The target is the Co2+/Mg2+ efflux protein ApaG from Deinococcus.

Target sequence: MSEFAERPLHVAAPEVRVSVTVQHLAAHSRAGRQVFSYLIRIENHAADSWQIMARHWQITDGSGRETRVEGEGVIGQQPIIAPGGVFVYDSFVTLEDVPGSMSGYYELRDAWGQTGRAPIPAFALAVPTDNSLRELN

Starting binder sequence: SDEELARLIENKNLKDLLRFLRAQVERVKRKHDTPELDRLLRMIDAALAIDDDDPDAIPRRRAVIERVEGFFT

Predicted starting complex, target first:
């Protein structure tokens, strides 16, 4: 059970849903540096608007190294997501050792200053090893 | 020399990555333009412009890449 996923009792868990799609960018990758893009959808299913204030990531690489990343906003923005609204963005991450994983949460705030969190489901950072590698045998 | 070839290859790889990062900063800038994005672009362009023979070319390019990658992660 990841300590990173636990939410303090004074922090709300509004119905803000996060989903992630990941793609390996082979054209920008090389030995010792693998590049992954990730597309994130943040859907506000709550009755109030929620602002994305900060991101908190835990990244595990193929050697088992864990890195925590914290920063204000996402891609330089602190979007406010109205009830029923969606915010979509994509970004990227690089790893020296694969396969790895990412997980975390967004820190949220509503119009009244109430703090909340939205968990980010863990996703794998893996290089596809399918048919092209089998043909090299 | 083998040392000269290694520097050439590394600087080429670093410039390729800087160009990729530049494209990503431009994508974000088209959606939400901020002074931070302008600073990132200036840092990238300065790193690309360093003479490959400059003894600081590799470490300076690596530093800029790390800074820009931190913005995106």
């Amino acid at each position: 059970m990841s300590e990173f996923a636990e939410r303090p009792l004074h922090v709300a868990a509004p119905e803000v849903r996060v989903s992630v799609t990941v793609q390996h960018l082979a054209a920008h990758s090389r030995a010792g540096r693998q590049v992954f893009s990730y597309l994130i959808r943040i859907e506000n299913h709550a009755a109030d608007s929620w602002q994305i204030m900060a991101r908190h990531w835990q990244i595990t690489d193929g050697s088992g190294r864990e890195t925590r990343v914290e920063g204000e906003g996402v891609i330089g923005q602190q979007p406010i997501i109205a009830p029923g609204g969606v915010f979509v963005y994509d970004s990227f991450v690089t790893l020296e050792d694969v396969p790895g994983s990412m997980s975390g949460y967004y820190e949220l705030r509503d119009a009244w200053g109430q703090t909340g969190r939205a968990p980010i489901p863990a996703f794998a950072l893996a290089v596809p090893t399918d048919n092209s590698l089998r043909e090299l045998n | 020399s083998d040392e000269e070839l290694a520097r050439l290859i590394e600087n080429k790889n670093l410039k390729d990555l800087l160009r990729f990062l530049r494209a990503q900063v431009e994508r974000v800038k088209r959606k939400h333009d901020t002074p931070e994005l302008d600073r990132l672009l200036r840092m990238i362009d300065a790193a690309l412009a360093i003479d490959d023979d400059d003894p600081d070319a590799i470490p300076r390019r690596r530093a800029v890449i790390e800074r820009v990658e931190g913005f995106f992660t």

All structures and binding effects described here are computed predictions, and none has been measured.

In the binder's third helix, F71 rests against target I75 and G76, while F72 touches target F92 and hydrogen-bonds through its backbone to target Y38 and S91. What does F71->T + F72->Y do?

The pair scores far below the starting design, and the binder can no longer be placed reliably on the target. Shrinking F71 may remove needed nonpolar contact, but the added hydroxyl at position 72 could also contribute.

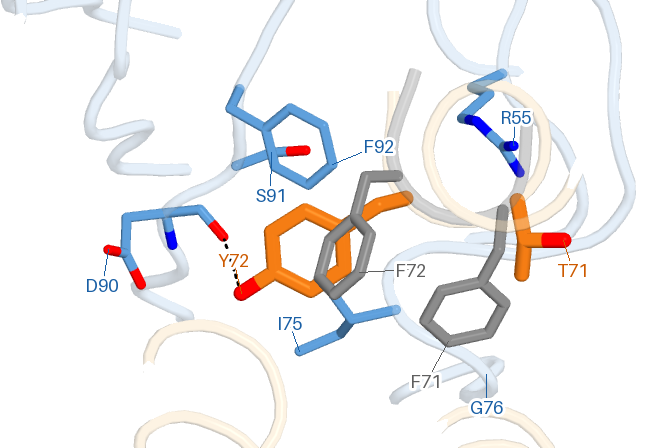
F71->T + F72->Y near target I75, G76, S91 and F92, with old side chains gray, new ones orange and target residues blue. Only one of the repeated predictions is pictured each time, with dashes for its possible hydrogen bonds; only those that persist from model to model count as bonds in the text.

Binder E69 hydrogen-bonds to target T94, and F71 covers target I75 and G76. How does E69->Y + F71->H fare?

It scores far below the start, again with no trustworthy bound arrangement. Histidine keeps a ring but is smaller and more polar than phenylalanine, which may suit I75 poorly. This step cannot separate the two mutations.

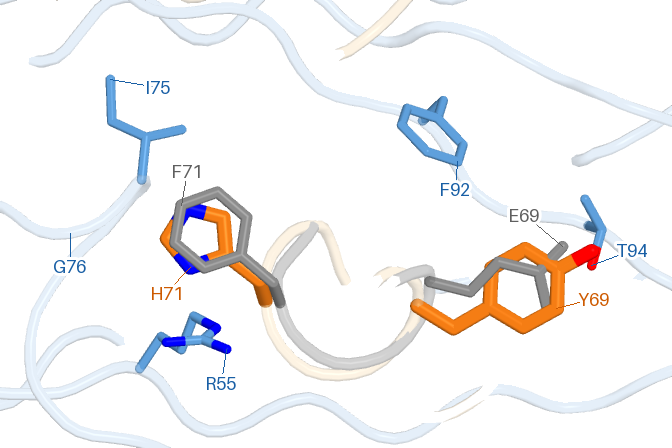
E69->Y + F71->H with target I75, G76, F92 and T94.

With the same starting contacts, binder E69 to target T94 and binder F71 to target I75 and G76, what comes of E69->Q + F71->M?

The result scores far below the start. Q69 keeps the bond to T94, whereas M71 leaves I75 and G76 and makes a backbone hydrogen bond to target R55. This points toward position 71, where a flexible nonpolar chain may not replace a broad ring.

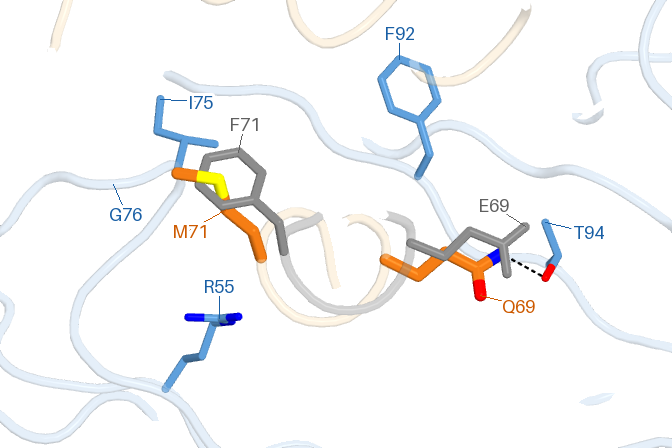
E69->Q + F71->M with target R55, I75, G76 and T94.

In the binder's first helix, F20 lies against target L25, H28, V35 and F92. What is the effect of F20->L?

The mutant scores below the start. L20 retains only the contact with H28, so leucine is probably too small to span this largely nonpolar patch.

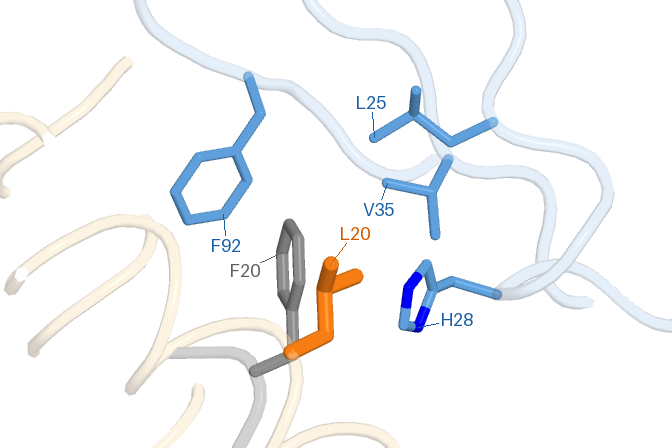
F20->L with target L25, H28, V35 and F92.

Binder N13 only grazes target R30. Does N13->D make a difference?

It scores level with the start and is not kept. D13 settles against R30 and forms a salt bridge, while binder Q24 loses contact with target F92. That loss may offset the gain, or an exposed charge pair may be worth little in water.

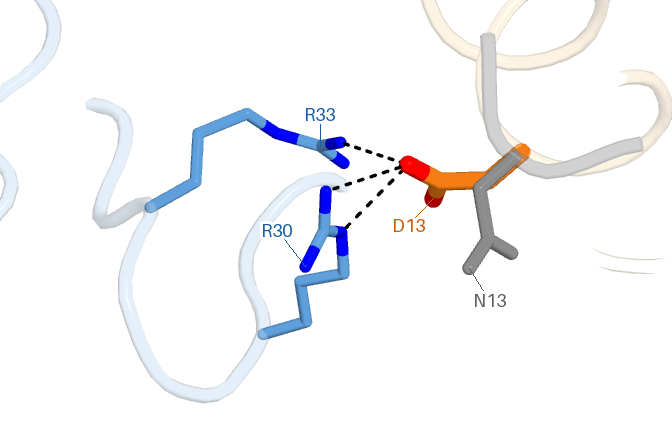
N13->D with target R30 and R33.

Binder L17, also in the first helix, leans on target R33. Where does L17->F land?

This mutation scores far above the start and gives the best design so far. F17 keeps R33 and also reaches target V35, likely because its ring covers more nonpolar surface. Elsewhere, binder E10 gains a salt bridge to target R30, and binder E69 and T73 come to rest on target T94 and V93, respectively.

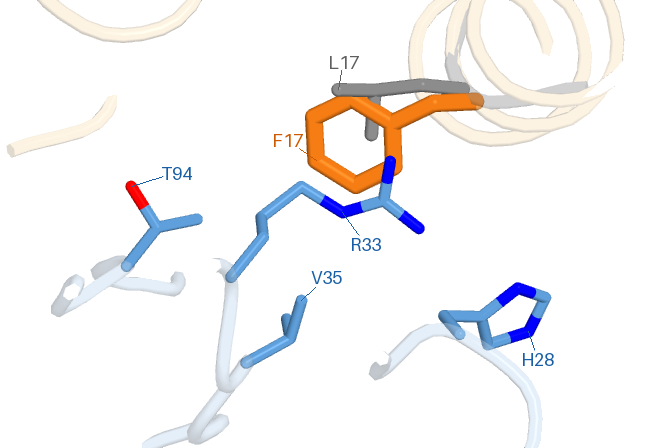
L17->F with target H28, R33, V35 and T94.

With F17 in place, what follows from F20->W, at the binder residue touching target L25, H28, V35 and F92?

It scores above the best design so far and is carried forward. W20 keeps all those contacts and adds a hydrogen bond to H28, something tryptophan's ring NH allows. Together with the leucine result, this suggests that the patch rewards a large aromatic side chain.

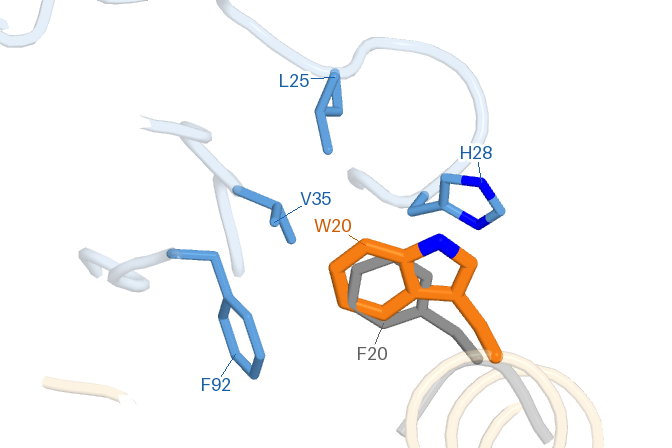
F20->W with target L25, H28, V35 and F92.

Binder E69 now both touches and hydrogen-bonds to target T94. How does E69->Y do alone?

The design scores below the best so far. Y69 spreads over target F92, V93 and T94 and bonds to the T94 backbone. However, binder F72 and T73 lose their backbone bonds to target Y38, and T73 leaves V93. The bulky ring seems to gain contacts at its neighbors' expense.

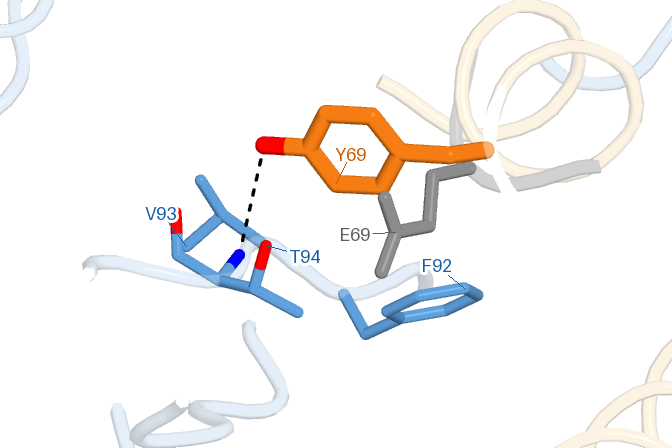
E69->Y with target F92, V93 and T94.

Next to binder E69 and its contact with target T94, binder G70 makes a backbone hydrogen bond to target R55. What about E69->T + G70->E?

The pair scores about even with the best design so far and is set aside. T69 touches target F92 and T94 without the hydrogen bond, and E70 keeps the backbone bond to R55. Neither original side chain appears essential, although opposing effects could cancel.

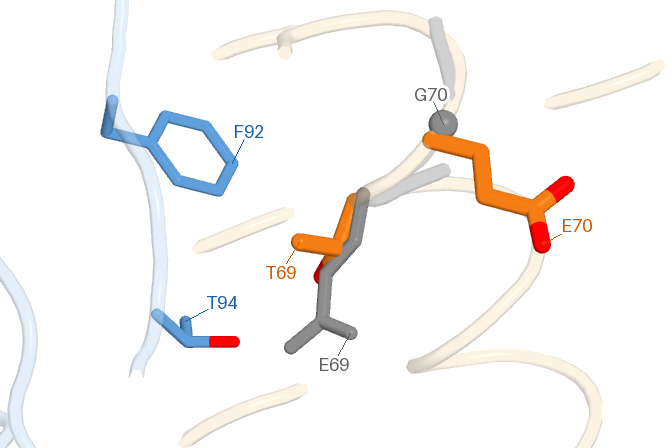
E69->T + G70->E with target F92 and T94.

The binder's last residue, T73, touches target V69 and V93 and bonds through its backbone to target Y38, R55 and W57. What happens with T73->F?

Predicted binding stays about the same, and T73 remains. F73 adds contacts with target F92 and T94 but loses the R55 bond, while binder E69 no longer rests on T94. The gains and losses plausibly balance.

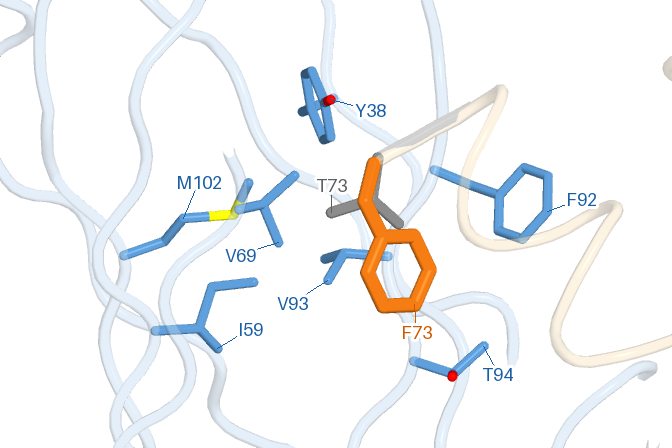
T73->F with target Y38, V69, F92, V93 and T94.

And what of T73->R, at that same binder residue beside target V69 and V93?

It also scores on a par with the best design so far and is not adopted. R73 keeps both contacts, adds target I59, and retains backbone bonds to R55 and W57, though not Y38. With such different side chains tolerated, the backbone probably matters most here.

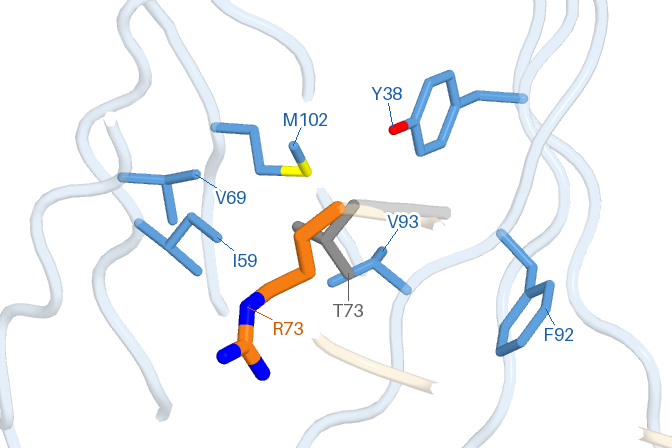
T73->R with target Y38, I59, V69 and V93.

Binder L21 sits against target F92. How does the design respond to L21->R?

It scores far below the best design so far. R21 still touches F92, but the salt bridge from binder R27 to target D90 disappears. A likely cost is placing a charge, which prefers water, against a nonpolar ring.

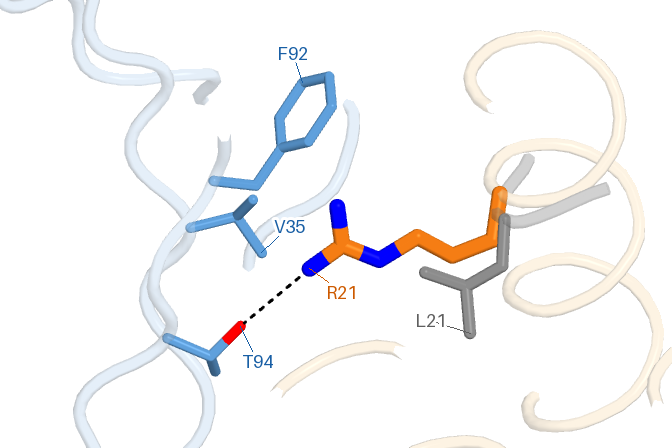
L21->R with target V35, F92 and T94.

What does R27->V do, given that binder R27 forms a salt bridge with target D90?

The design scores much the same as the best so far, which keeps R27. V27 has no lasting contact with the target, so the bridge appears dispensable. Its loss is therefore unlikely to explain the previous step.

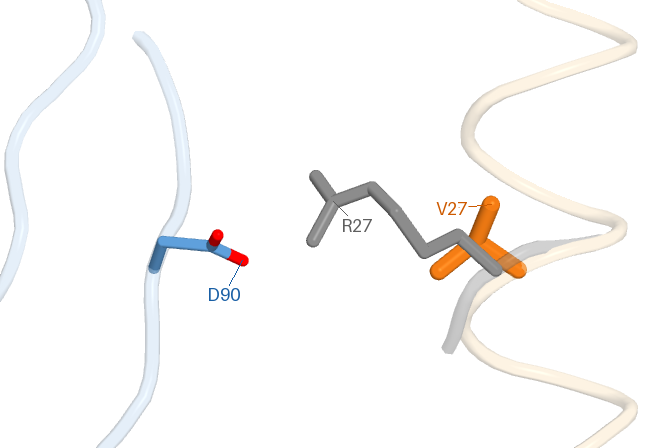
R27->V with target D90.

Binder F72 touches target F92 and makes backbone bonds to target Y38 and S91. What is the result of F72->P?

The mutant scores far below the best design so far. P72 keeps F92 and S91 but loses the Y38 bond, and binder T73 slips off target V93. Proline lacks a backbone NH and restricts the chain's shape, so it probably distorts the binder's tail, besides removing an aromatic ring.

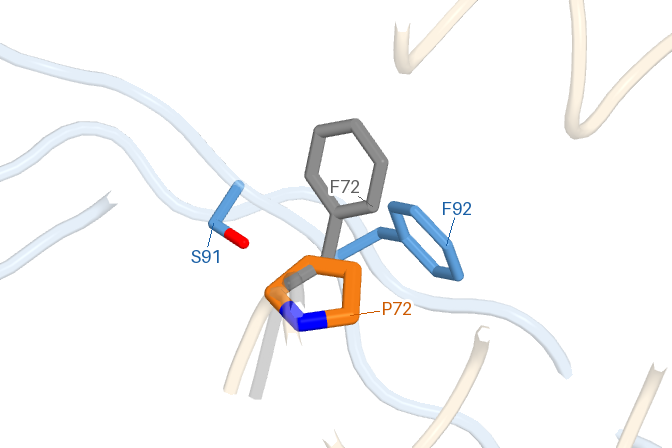
F72->P with target S91 and F92.

Binder F71 still lies on target I75 and G76. How does F71->E turn out?

Far below the best design so far is where it scores. E71 abandons both residues and makes a backbone bond to target R55, while binder F72 loses its bond to target Y38. A carboxylate seems ill suited to this nonpolar spot, and the result supports a role for F71 in the earlier paired losses.

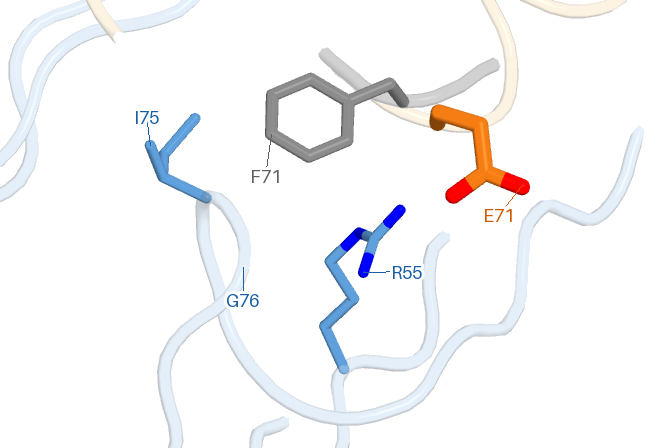
F71->E with target R55, I75 and G76.

Binder L14 only brushes target R30, and F71 covers target I75 and G76. What does L14->E + F71->W bring?

The pair scores above the best design so far, and both mutations are kept. E14 forms salt bridges with target R30 and R33. W71 holds I75 but not G76, and binder G70 loses its backbone bond to target R55. Charge pairing, the larger ring or both could account for the gain.

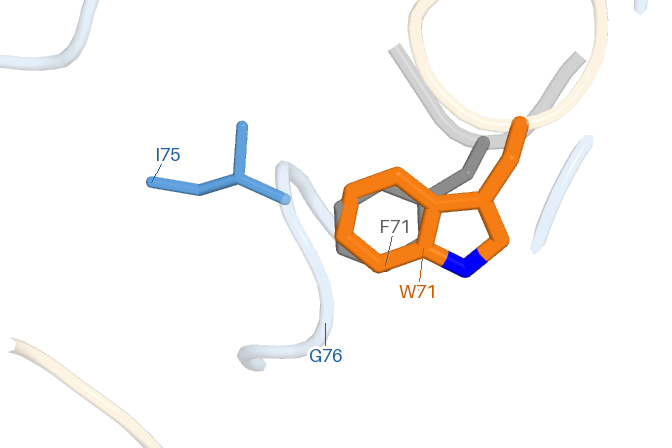
F71->W with target I75 and G76.

Binder E14 now pairs with target R30 and R33. What changes with E14->Q?

It scores about equal to the best design so far, so E14 stays. Q14 makes no steady contact, but binder N13 gains hydrogen bonds to both arginines. The charge thus seems unnecessary, perhaps because N13 compensates. This hints that W71 contributes to the previous gain, though that mutation is never tested alone.

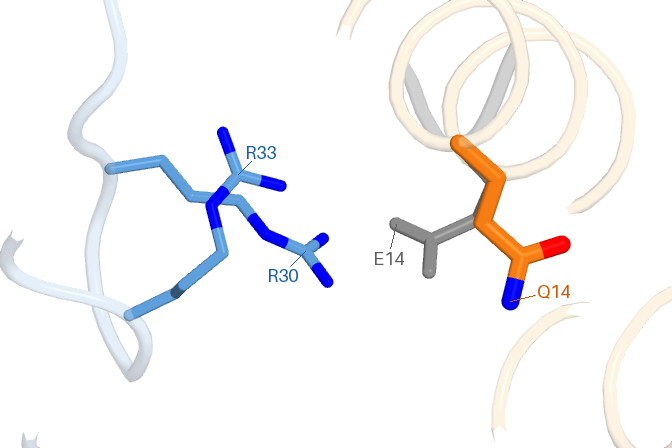
E14->Q with target R30 and R33.

The best design overall carries L14->E + L17->F + F20->W + F71->W. It scores far above the start, and its interface is predicted with confidence.

Final binder sequence: SDEELARLIENKNEKDFLRWLRAQVERVKRKHDTPELDRLLRMIDAALAIDDDDPDAIPRRRAVIERVEGWFT

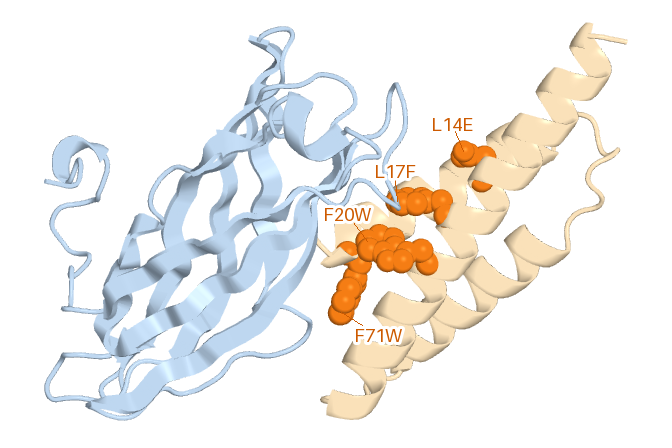
The whole final complex, with the target pale blue, the binder pale orange and side chains that differ from the start as orange spheres.

For this target, the predictions favor large aromatic side chains at the binder's main contacts: phenylalanine at 17 against target R33 and V35, tryptophan at 20 against target L25, H28, V35 and F92, and phenylalanine or tryptophan at 71 against target I75. They also favor keeping binder L21 and F72 on target F92, with the backbone of binder residues 72 and 73 free to hydrogen-bond to the target's strands.

Salt bridges from binder positions 13, 14 and 27 appear optional, and position 73 accepts varied side chains. The predictions argue against a smaller residue at binder position 20, arginine at 21, tyrosine at 69, a smaller or charged residue at 71, and proline at 72.